# A minibinder at the surface of a DUF1285 protein

The target was the DUF1285 domain-containing protein from Oceanospirillales.

Target sequence: MASTPGTLARALADVLPKQGVPPVDSWHPEVEGDSQMRIDRNGDWFYQSTPIERAGMVRLFSTILRRDGEDYFLVTPVEKLSIQVDDLPFVVVDVGSDPVAPERLLFITNLGDRIPLDRSHPLEVEGIGRSEIPPSIRVRGALKARIHRNLFYHLVEHHGVERTIDGRPHLGVLSEGEYHSLGELADS

Starting binder: FKELLKKFNSMDFFDQIEFAASELQKAKKSGDTERIKEILEVVKQSLGKDMVNKLADEYLNGEYQ

The two are predicted to dock like this:
Amino acid sequence: MASTPGTLARALADVLPKQGVPPVDSWHPEVEGDSQMRIDRNGDWFYQSTPIERAGMVRLFSTILRRDGEDYFLVTPVEKLSIQVDDLPFVVVDVGSDPVAPERLLFITNLGDRIPLDRSHPLEVEGIGRSEIPPSIRVRGALKARIHRNLFYHLVEHHGVERTIDGRPHLGVLSEGEYHSLGELADS
Amino acid sequence: FKELLKKFNSMDFFDQIEFAASELQKAKKSGDTERIKEILEVVKQSLGKDMVNKLADEYLNGEYQ
Repeated sequence: MASTPGTLARALADVLPKQGVPPVDSWHPEVEGDSQMRIDRNGDWFYQSTPIERAGMVRLFSTILRRDGEDYFLVTPVEKLSIQVDDLPFVVVDVGSDPVAPERLLFITNLGDRIPLDRSHPLEVEGIGRSEIPPSIRVRGALKARIHRNLFYHLVEHHGVERTIDGRPHLGVLSEGEYHSLGELADS
Repeated sequence: FKELLKKFNSMDFFDQIEFAASELQKAKKSGDTERIKEILEVVKQSLGKDMVNKLADEYLNGEYQ
């Protein structure tokens, strides 16, 4: 006779990373406030200007993050709290091969999220002709991760592919056979 | 318990999560499953079941029912 797993075990299965984040976008709480938290340009989290030391708390807070317009919020069913984000809420710090689809590049954020480079997670090039700002990649919803500058140089060096798009030279990467521009080349 | 719930509800959000995280870590280390259930019930009533799931994912990793 098989036993039914407890509610907690089932709930954990429902929030496994591969299934994404709970339905934060469906929550519209009446209570609003300020979380007193900030995410700096390196993706580090602060509460009242002090670093948040518990990595598990940072990961938890990142799962309830939502961007409404140009502003960021931590949202629960009962309250919506503003949070200051200095650049983007996540930073891509590593790249590897997706073990399920080896031709797919897998980006790894500073919080350990694994983001495949595909149509669901498009790259966005910041400003044509402004190469000093690395590209970003969509994580979920309107949330993006900044590709760390050192990783950007690594991508160019080890994965870079030149291609002409609309008569203009680009440098980009291949993932699952699709070309993803990292930016327009100024003068080759 | 009602007194714990009242105390929890008086905290701001950061303190609520920090308290829950701290209490869950201590209770898991000591094997105090009744304390774990108590903390999760307080979170559920105050912040909802989705927040229970997030705390359990980070601090219990599927070890409790």

Every structure and effect on binding described here came from computation, not from experiment.

## Helix 4 and the nonpolar face of helix 2

Step 1 made the binder edits L55F, A56D and Y64F. In helix 4, L55 had rested against target L60, while A56 had no lasting contact. Y64, in the terminal loop, had grazed target L8 and A9. The modelled interface deteriorated, and the starting binder remained the working design. F55 still met only target L60, and neither D56 nor F64 held a partner. The bulkier ring at 55 or the new charge at 56 may have fitted poorly, but their effects could not be separated.

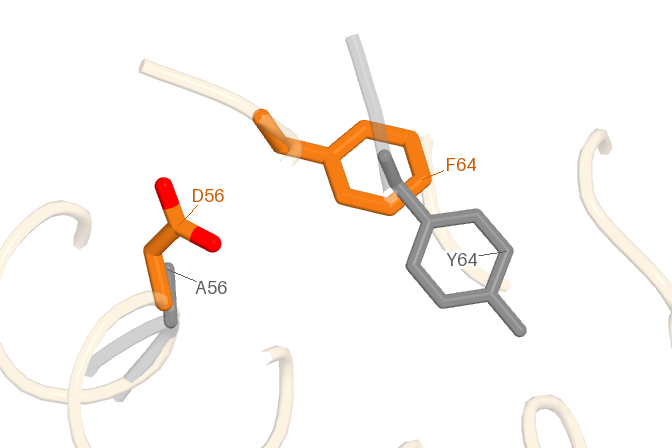
Y64F and A56D, with the old binder laid onto the new pose, old side chains in gray and new ones in orange; target residues, blue in close-ups, are too distant to appear here. Here and below, any dashes link polar atoms that lie close in one sampled model; a bond that most other predictions lack is treated as absent in the text.

Step 2 paired F14W with G62W. F14, in helix 2, had sat among target M37, Y47, I52, M57 and F61, whereas the loop residue G62 had no regular partner. The modelled interface deteriorated sharply, and both edits were dropped. W14 reached the same target residues as before, and W62 lay against target L8, A9, L12 and L16. Added contact was therefore no guarantee of a better fit. The larger indole may have crowded the site at 14, or the loop may have needed glycine's flexibility.

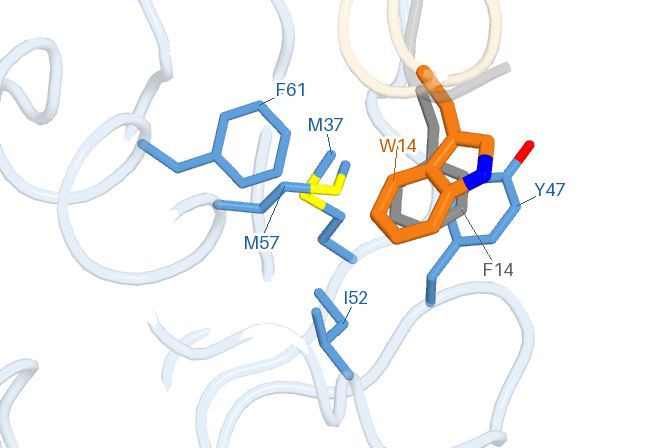
F14W among target M37, Y47, I52, M57 and F61.

In step 3 the edits were I17L, D50S and A56V. I17, about a turn along helix 2 from F14, had touched target M57, L60 and F61. D50 had leaned on target W27, and A56 had been unengaged. A large deterioration of the modelled interface left the working design as it was. L17 lost target M57, S50 kept target W27, and V56 brushed target L16. Gains elsewhere, including a salt bridge from binder E18 to target R54, did not compensate. Leucine branches farther from the backbone than isoleucine, so a poorer shape match at 17 was one possible cause.

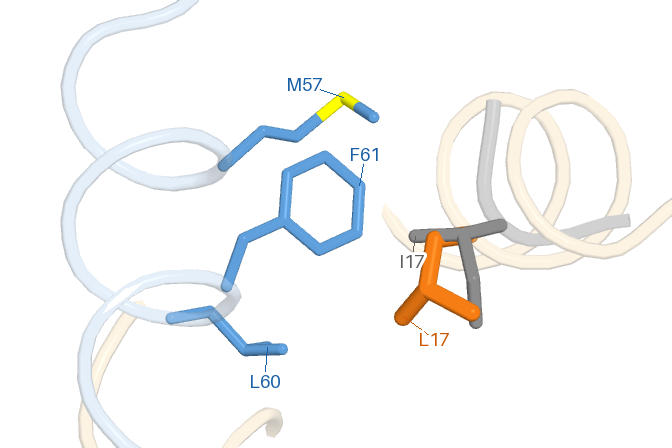
I17L beside target M57, L60 and F61.

Step 4 combined I17A, which shortened the side chain lying on target M57, L60 and F61, with E18Q, which neutralized another neighbour of target M57. The modelled interface deteriorated, and the pair was set aside. A17 reached only target F61, Q18 stayed on target M57, and binder K37 gained a hydrogen bond to the backbone of target A11. Alanine's methyl group probably left part of the nonpolar patch uncovered, although the lost charge could also have mattered.

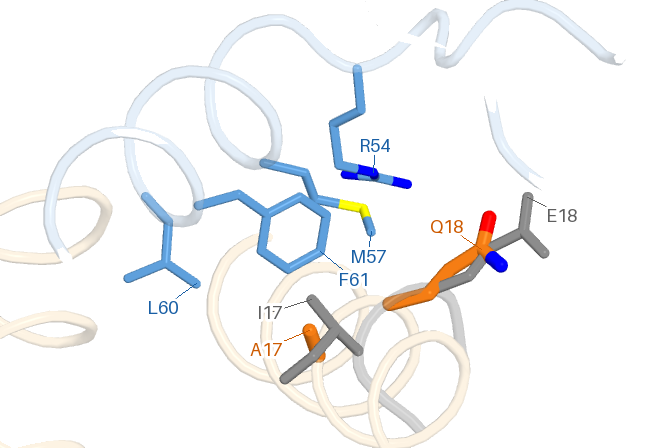
I17A and E18Q with target R54, M57, L60 and F61.

## The polar rim and the phenylalanine pair

Step 5 introduced Q25E and N61V. Q25, in helix 2, had formed a hydrogen bond with target R54, and N61, in helix 4, had made no sustained contact. The modelled interface was essentially unchanged in quality, so neither edit was kept. E25 formed a salt bridge with target R54, V61 found no partner, and binder T33 met target L8. The cost of drawing charged groups out of water may have cancelled the advantage of an ion pair.

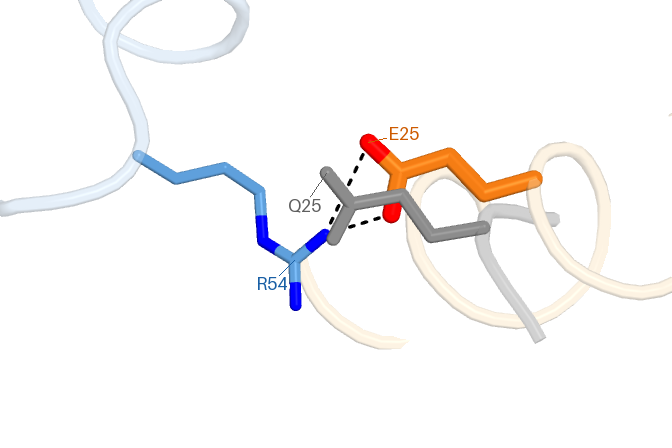
Q25E next to target R54.

Step 6 brought together F13T, S46V and K54H. In helix 2, F13 had nestled against target F61, I64, T76 and L81. S46, in helix 3, had skimmed target V78. K54, in helix 4, had lain along target L60 and I64 and hydrogen-bonded to target T63. The modelled interface deteriorated severely, and the variant was discarded. It could not be placed reliably on the target, so its contacts were unknown. Replacing a large ring with a small polar group in a mostly nonpolar site was a plausible cause, though not an isolated one.

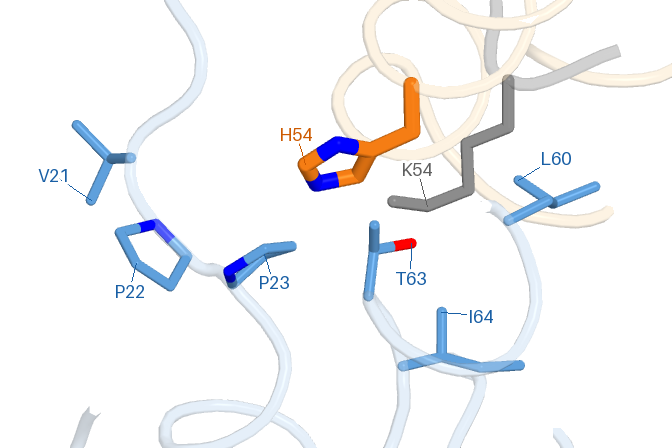
K54H with target V21, P22, P23, L60, T63 and I64.

Step 7 replaced both adjacent phenylalanines through F13L and F14I. The rings had shared target F61, with F13 extending toward target I64 and L81, and F14 toward target M37 and Y47. This brought a steep deterioration in the modelled interface, and the working design kept both rings. No dependable binding pose emerged. Since both replacements were hydrophobic, the size or flat shape of at least one ring seemed to matter.

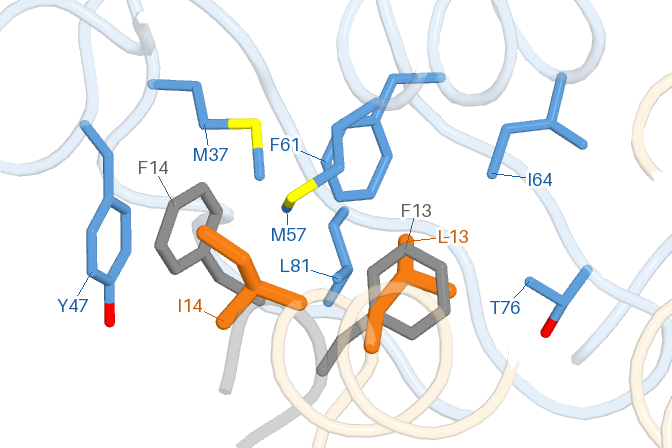
F13L and F14I amid target M37, Y47, M57, F61, I64, T76 and L81.

## Along helix 4

Step 8 tried N53H and N61V, at two helix 4 asparagines that had no persistent contact with the target. The modelled interface held about level, and the working design stayed the same. H53 reached target V21, while V61 again touched nothing consistently. A small peripheral contact apparently added too little to matter.

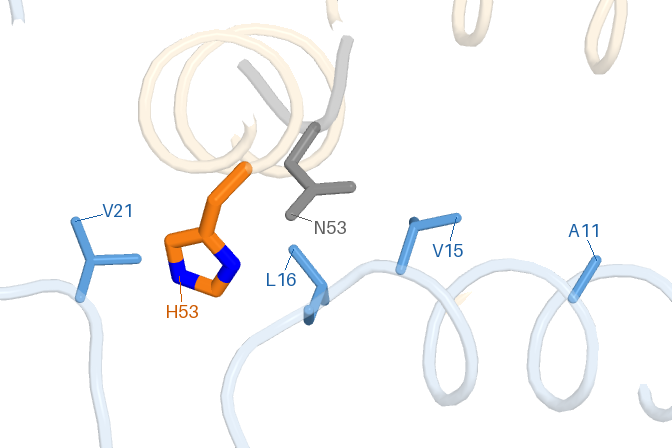
N53H near target A11, V15, L16 and V21.

Step 9 consisted of A21V, V52F and Y59M. A21, in helix 2, had only just reached target M57, and V52 had no stable partner. Y59 had covered target G56 and hydrogen-bonded to the backbone of target M57. The modelled interface deteriorated greatly, and none of these edits went forward. V21 met target R54 and M57, and F52 met target V15 and P17. M59 touched target L8 in place of the tyrosine's partners, and binder K54 left target L60 for target V21. Methionine lacks the tyrosine hydroxyl, so a lost anchor may have contributed, as may the added bulk at 21 and 52.

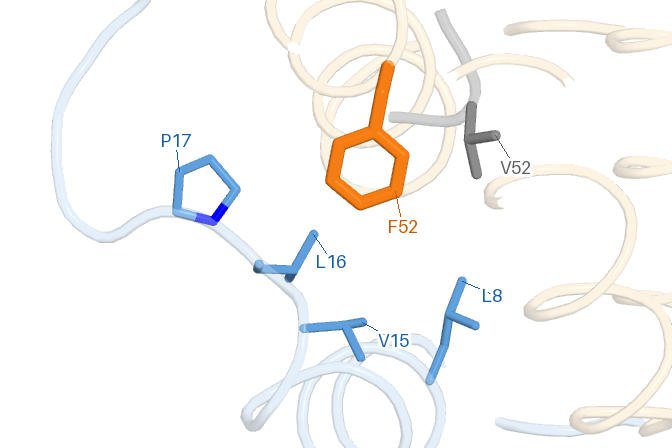
V52F with target L8, V15, L16 and P17.

The edits in step 10 were S46V, E58D and N61D. S46 had lightly touched target V78, and N61 had been free of steady contacts. E58 had rested on target G56 and R59, forming a salt bridge with the arginine. The result was a major deterioration of the modelled interface, and the edits were abandoned. The pose was too uncertain for contacts to explain this. Aspartate and valine are relatively poor helix formers, so helix 3 or 4 may have been unsettled.

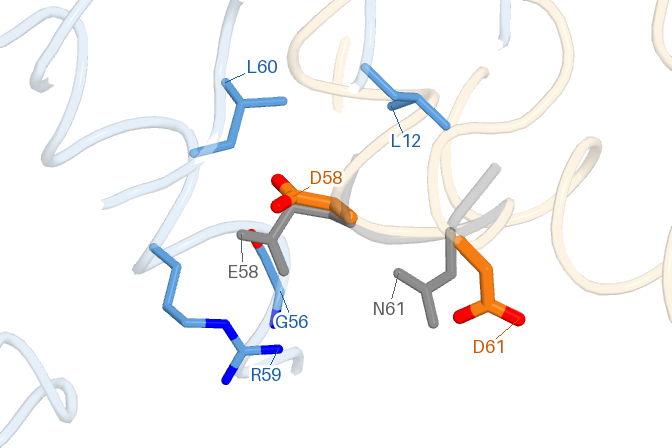
E58D and N61D, with the variant laid onto the earlier design's pose, beside target L12, G56, R59 and L60.

## Helix 2 around target M57

Step 11 made F14L and E18D. Both original residues had touched target M57, and F14 had also met target M37, Y47, I52 and F61. The modelled interface deteriorated heavily, so the working design was retained. The prediction gave no trustworthy placement for the variant. Leucine may have underfilled the ring's site, while the shorter aspartate may have weakened the helix.

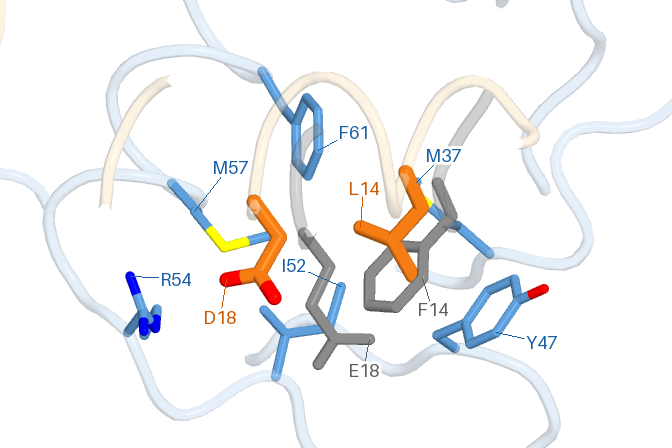
F14L and E18D with target M37, Y47, I52, R54, M57 and F61.

Step 12 put F14M into that same cluster of target residues and added A21G, removing a methyl group that had grazed target M57. The modelled interface deteriorated by a wide margin, and neither edit was adopted. M14 kept all the ring's partners, while G21 had none. Binder K37 and Y64 picked up target A11 and A9, respectively, but binder I17 lost target M57, binder K54 lost target L60, and binder Y59 lost target G56. A flexible methionine, a helix-loosening glycine or both may have changed how the binder sat.

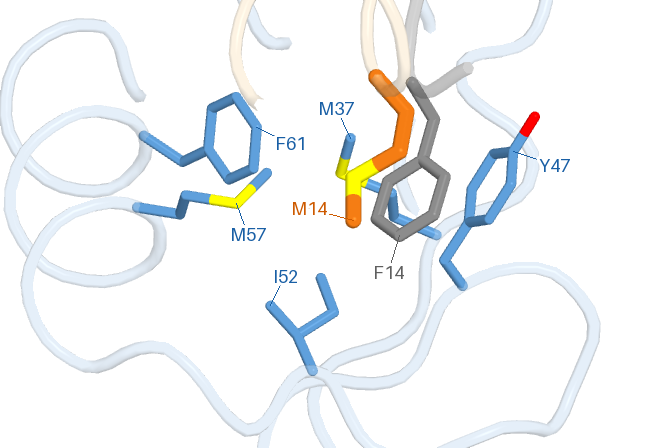
F14M surrounded by target M37, Y47, I52, M57 and F61.

In step 13, I17L appeared with N53W. I17 had spanned target M57, L60 and F61, and N53 had lacked a regular partner. The deterioration in the modelled interface was large, and the starting binder remained the working design. W53 lay on target P17 and V21. As in step 3, L17 lost target M57 while binder E18 formed a salt bridge with target R54. The repeat cast suspicion on leucine, although the lost contact alone could not explain the size of the effect: the I17A variant had lost it too and suffered less.

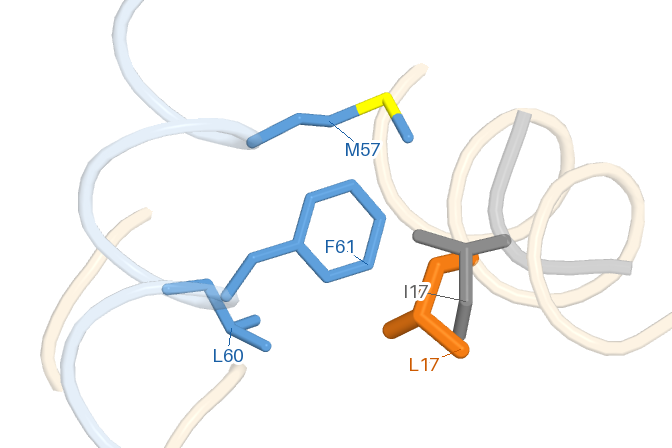
I17L shown with target M57, L60 and F61.

## Helices 3 and 4 and the surface around target L60

Step 14 joined E34D in helix 3 with M51L in helix 4. E34 had no lasting target contact, and M51 had made only glancing contact with target L60, I64 and T76. The modelled interface improved, and this variant became the working design. L51 settled against target L60, while D34 remained without a partner. Binder D50 gained target P23, and binder K37 hydrogen-bonded to the backbone of target A11. Binder K54 gave up its contact with target I64 and its hydrogen bond to target T63. The less flexible leucine may have seated helix 4 better, though an indirect effect of D34 could not be excluded.

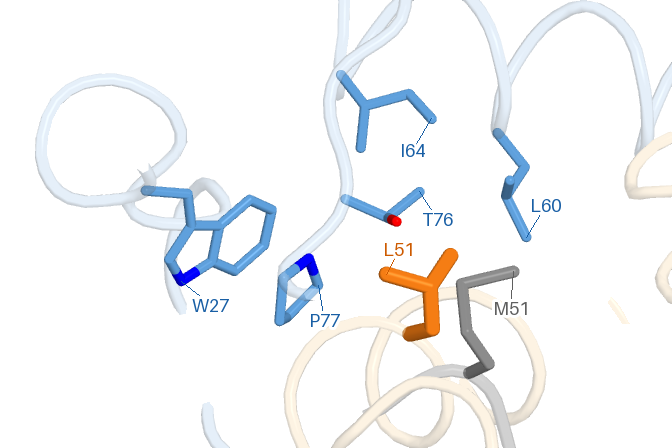
M51L with target W27, L60, I64, T76 and P77.

Step 15 applied T33I, K54Q and E58I to that design. T33, in helix 3, had brushed target A11 and L12, and K54 had lain against target P22, L60 and T63. E58 had touched target G56 and formed its salt bridge with target R59. The modelled interface improved, and all three edits were carried forward. I33 rested on target A11, and Q54 kept target P22 and L60. I58 retained target G56 and R59 and added target L60. In the binder's tail, Y64 reached target A55 and G56, and Q65 made a backbone-to-backbone hydrogen bond with target G56. Better nonpolar packing and an engaged tail probably outweighed the lost salt bridge, but no single edit could be credited.

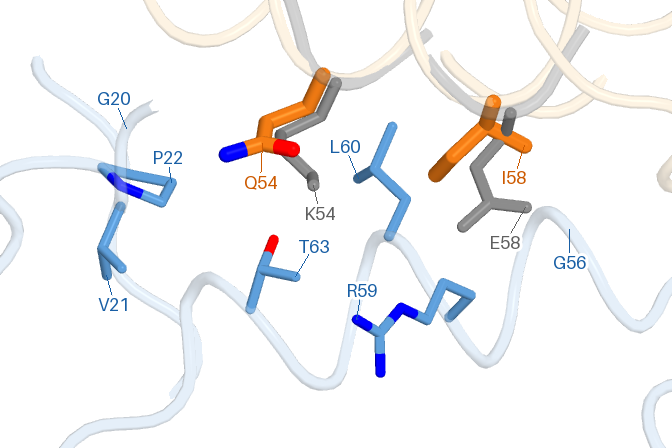
K54Q and E58I alongside target G20, V21, P22, G56, R59, L60 and T63.

## The whole interface

The best design carried T33I, E34D, M51L, K54Q and E58I. Its modelled interface was greatly improved over the start and was predicted with confidence.

Final binder: FKELLKKFNSMDFFDQIEFAASELQKAKKSGDIDRIKEILEVVKQSLGKDLVNQLADIYLNGEYQ

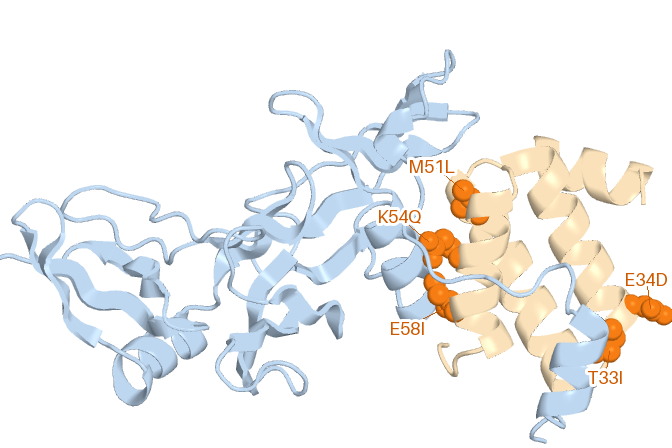
The whole final complex, with the target in pale blue, the binder in pale orange and the side chains that differ from the start as orange spheres.

The predictions favored a binder with phenylalanines at 13 and 14 and isoleucine at 17, covering the nonpolar patch around target M57, L60 and F61. Every variant that altered this trio fared worse, although each carried more than one edit. Around that core, the best design kept hydrogen bonds from binder D12 to target Y47, binder Q25 to target R54, and binder Y59 to the backbone of target M57.

On helix 4, the favored combination placed branched nonpolar side chains at 51, 55 and 58 against target L60, with a neutral glutamine at 54. On helix 3, binder I33, I36 and L40 covered target A11, L12 and V15. The predictions argued against resizing or reshaping the core side chains and, more tentatively, against replacing binder Y59 or putting aspartate or glycine at binder positions 18, 21 and 58. They gave little reason to pursue a salt bridge to target R54 or extra aromatic contacts at the rim.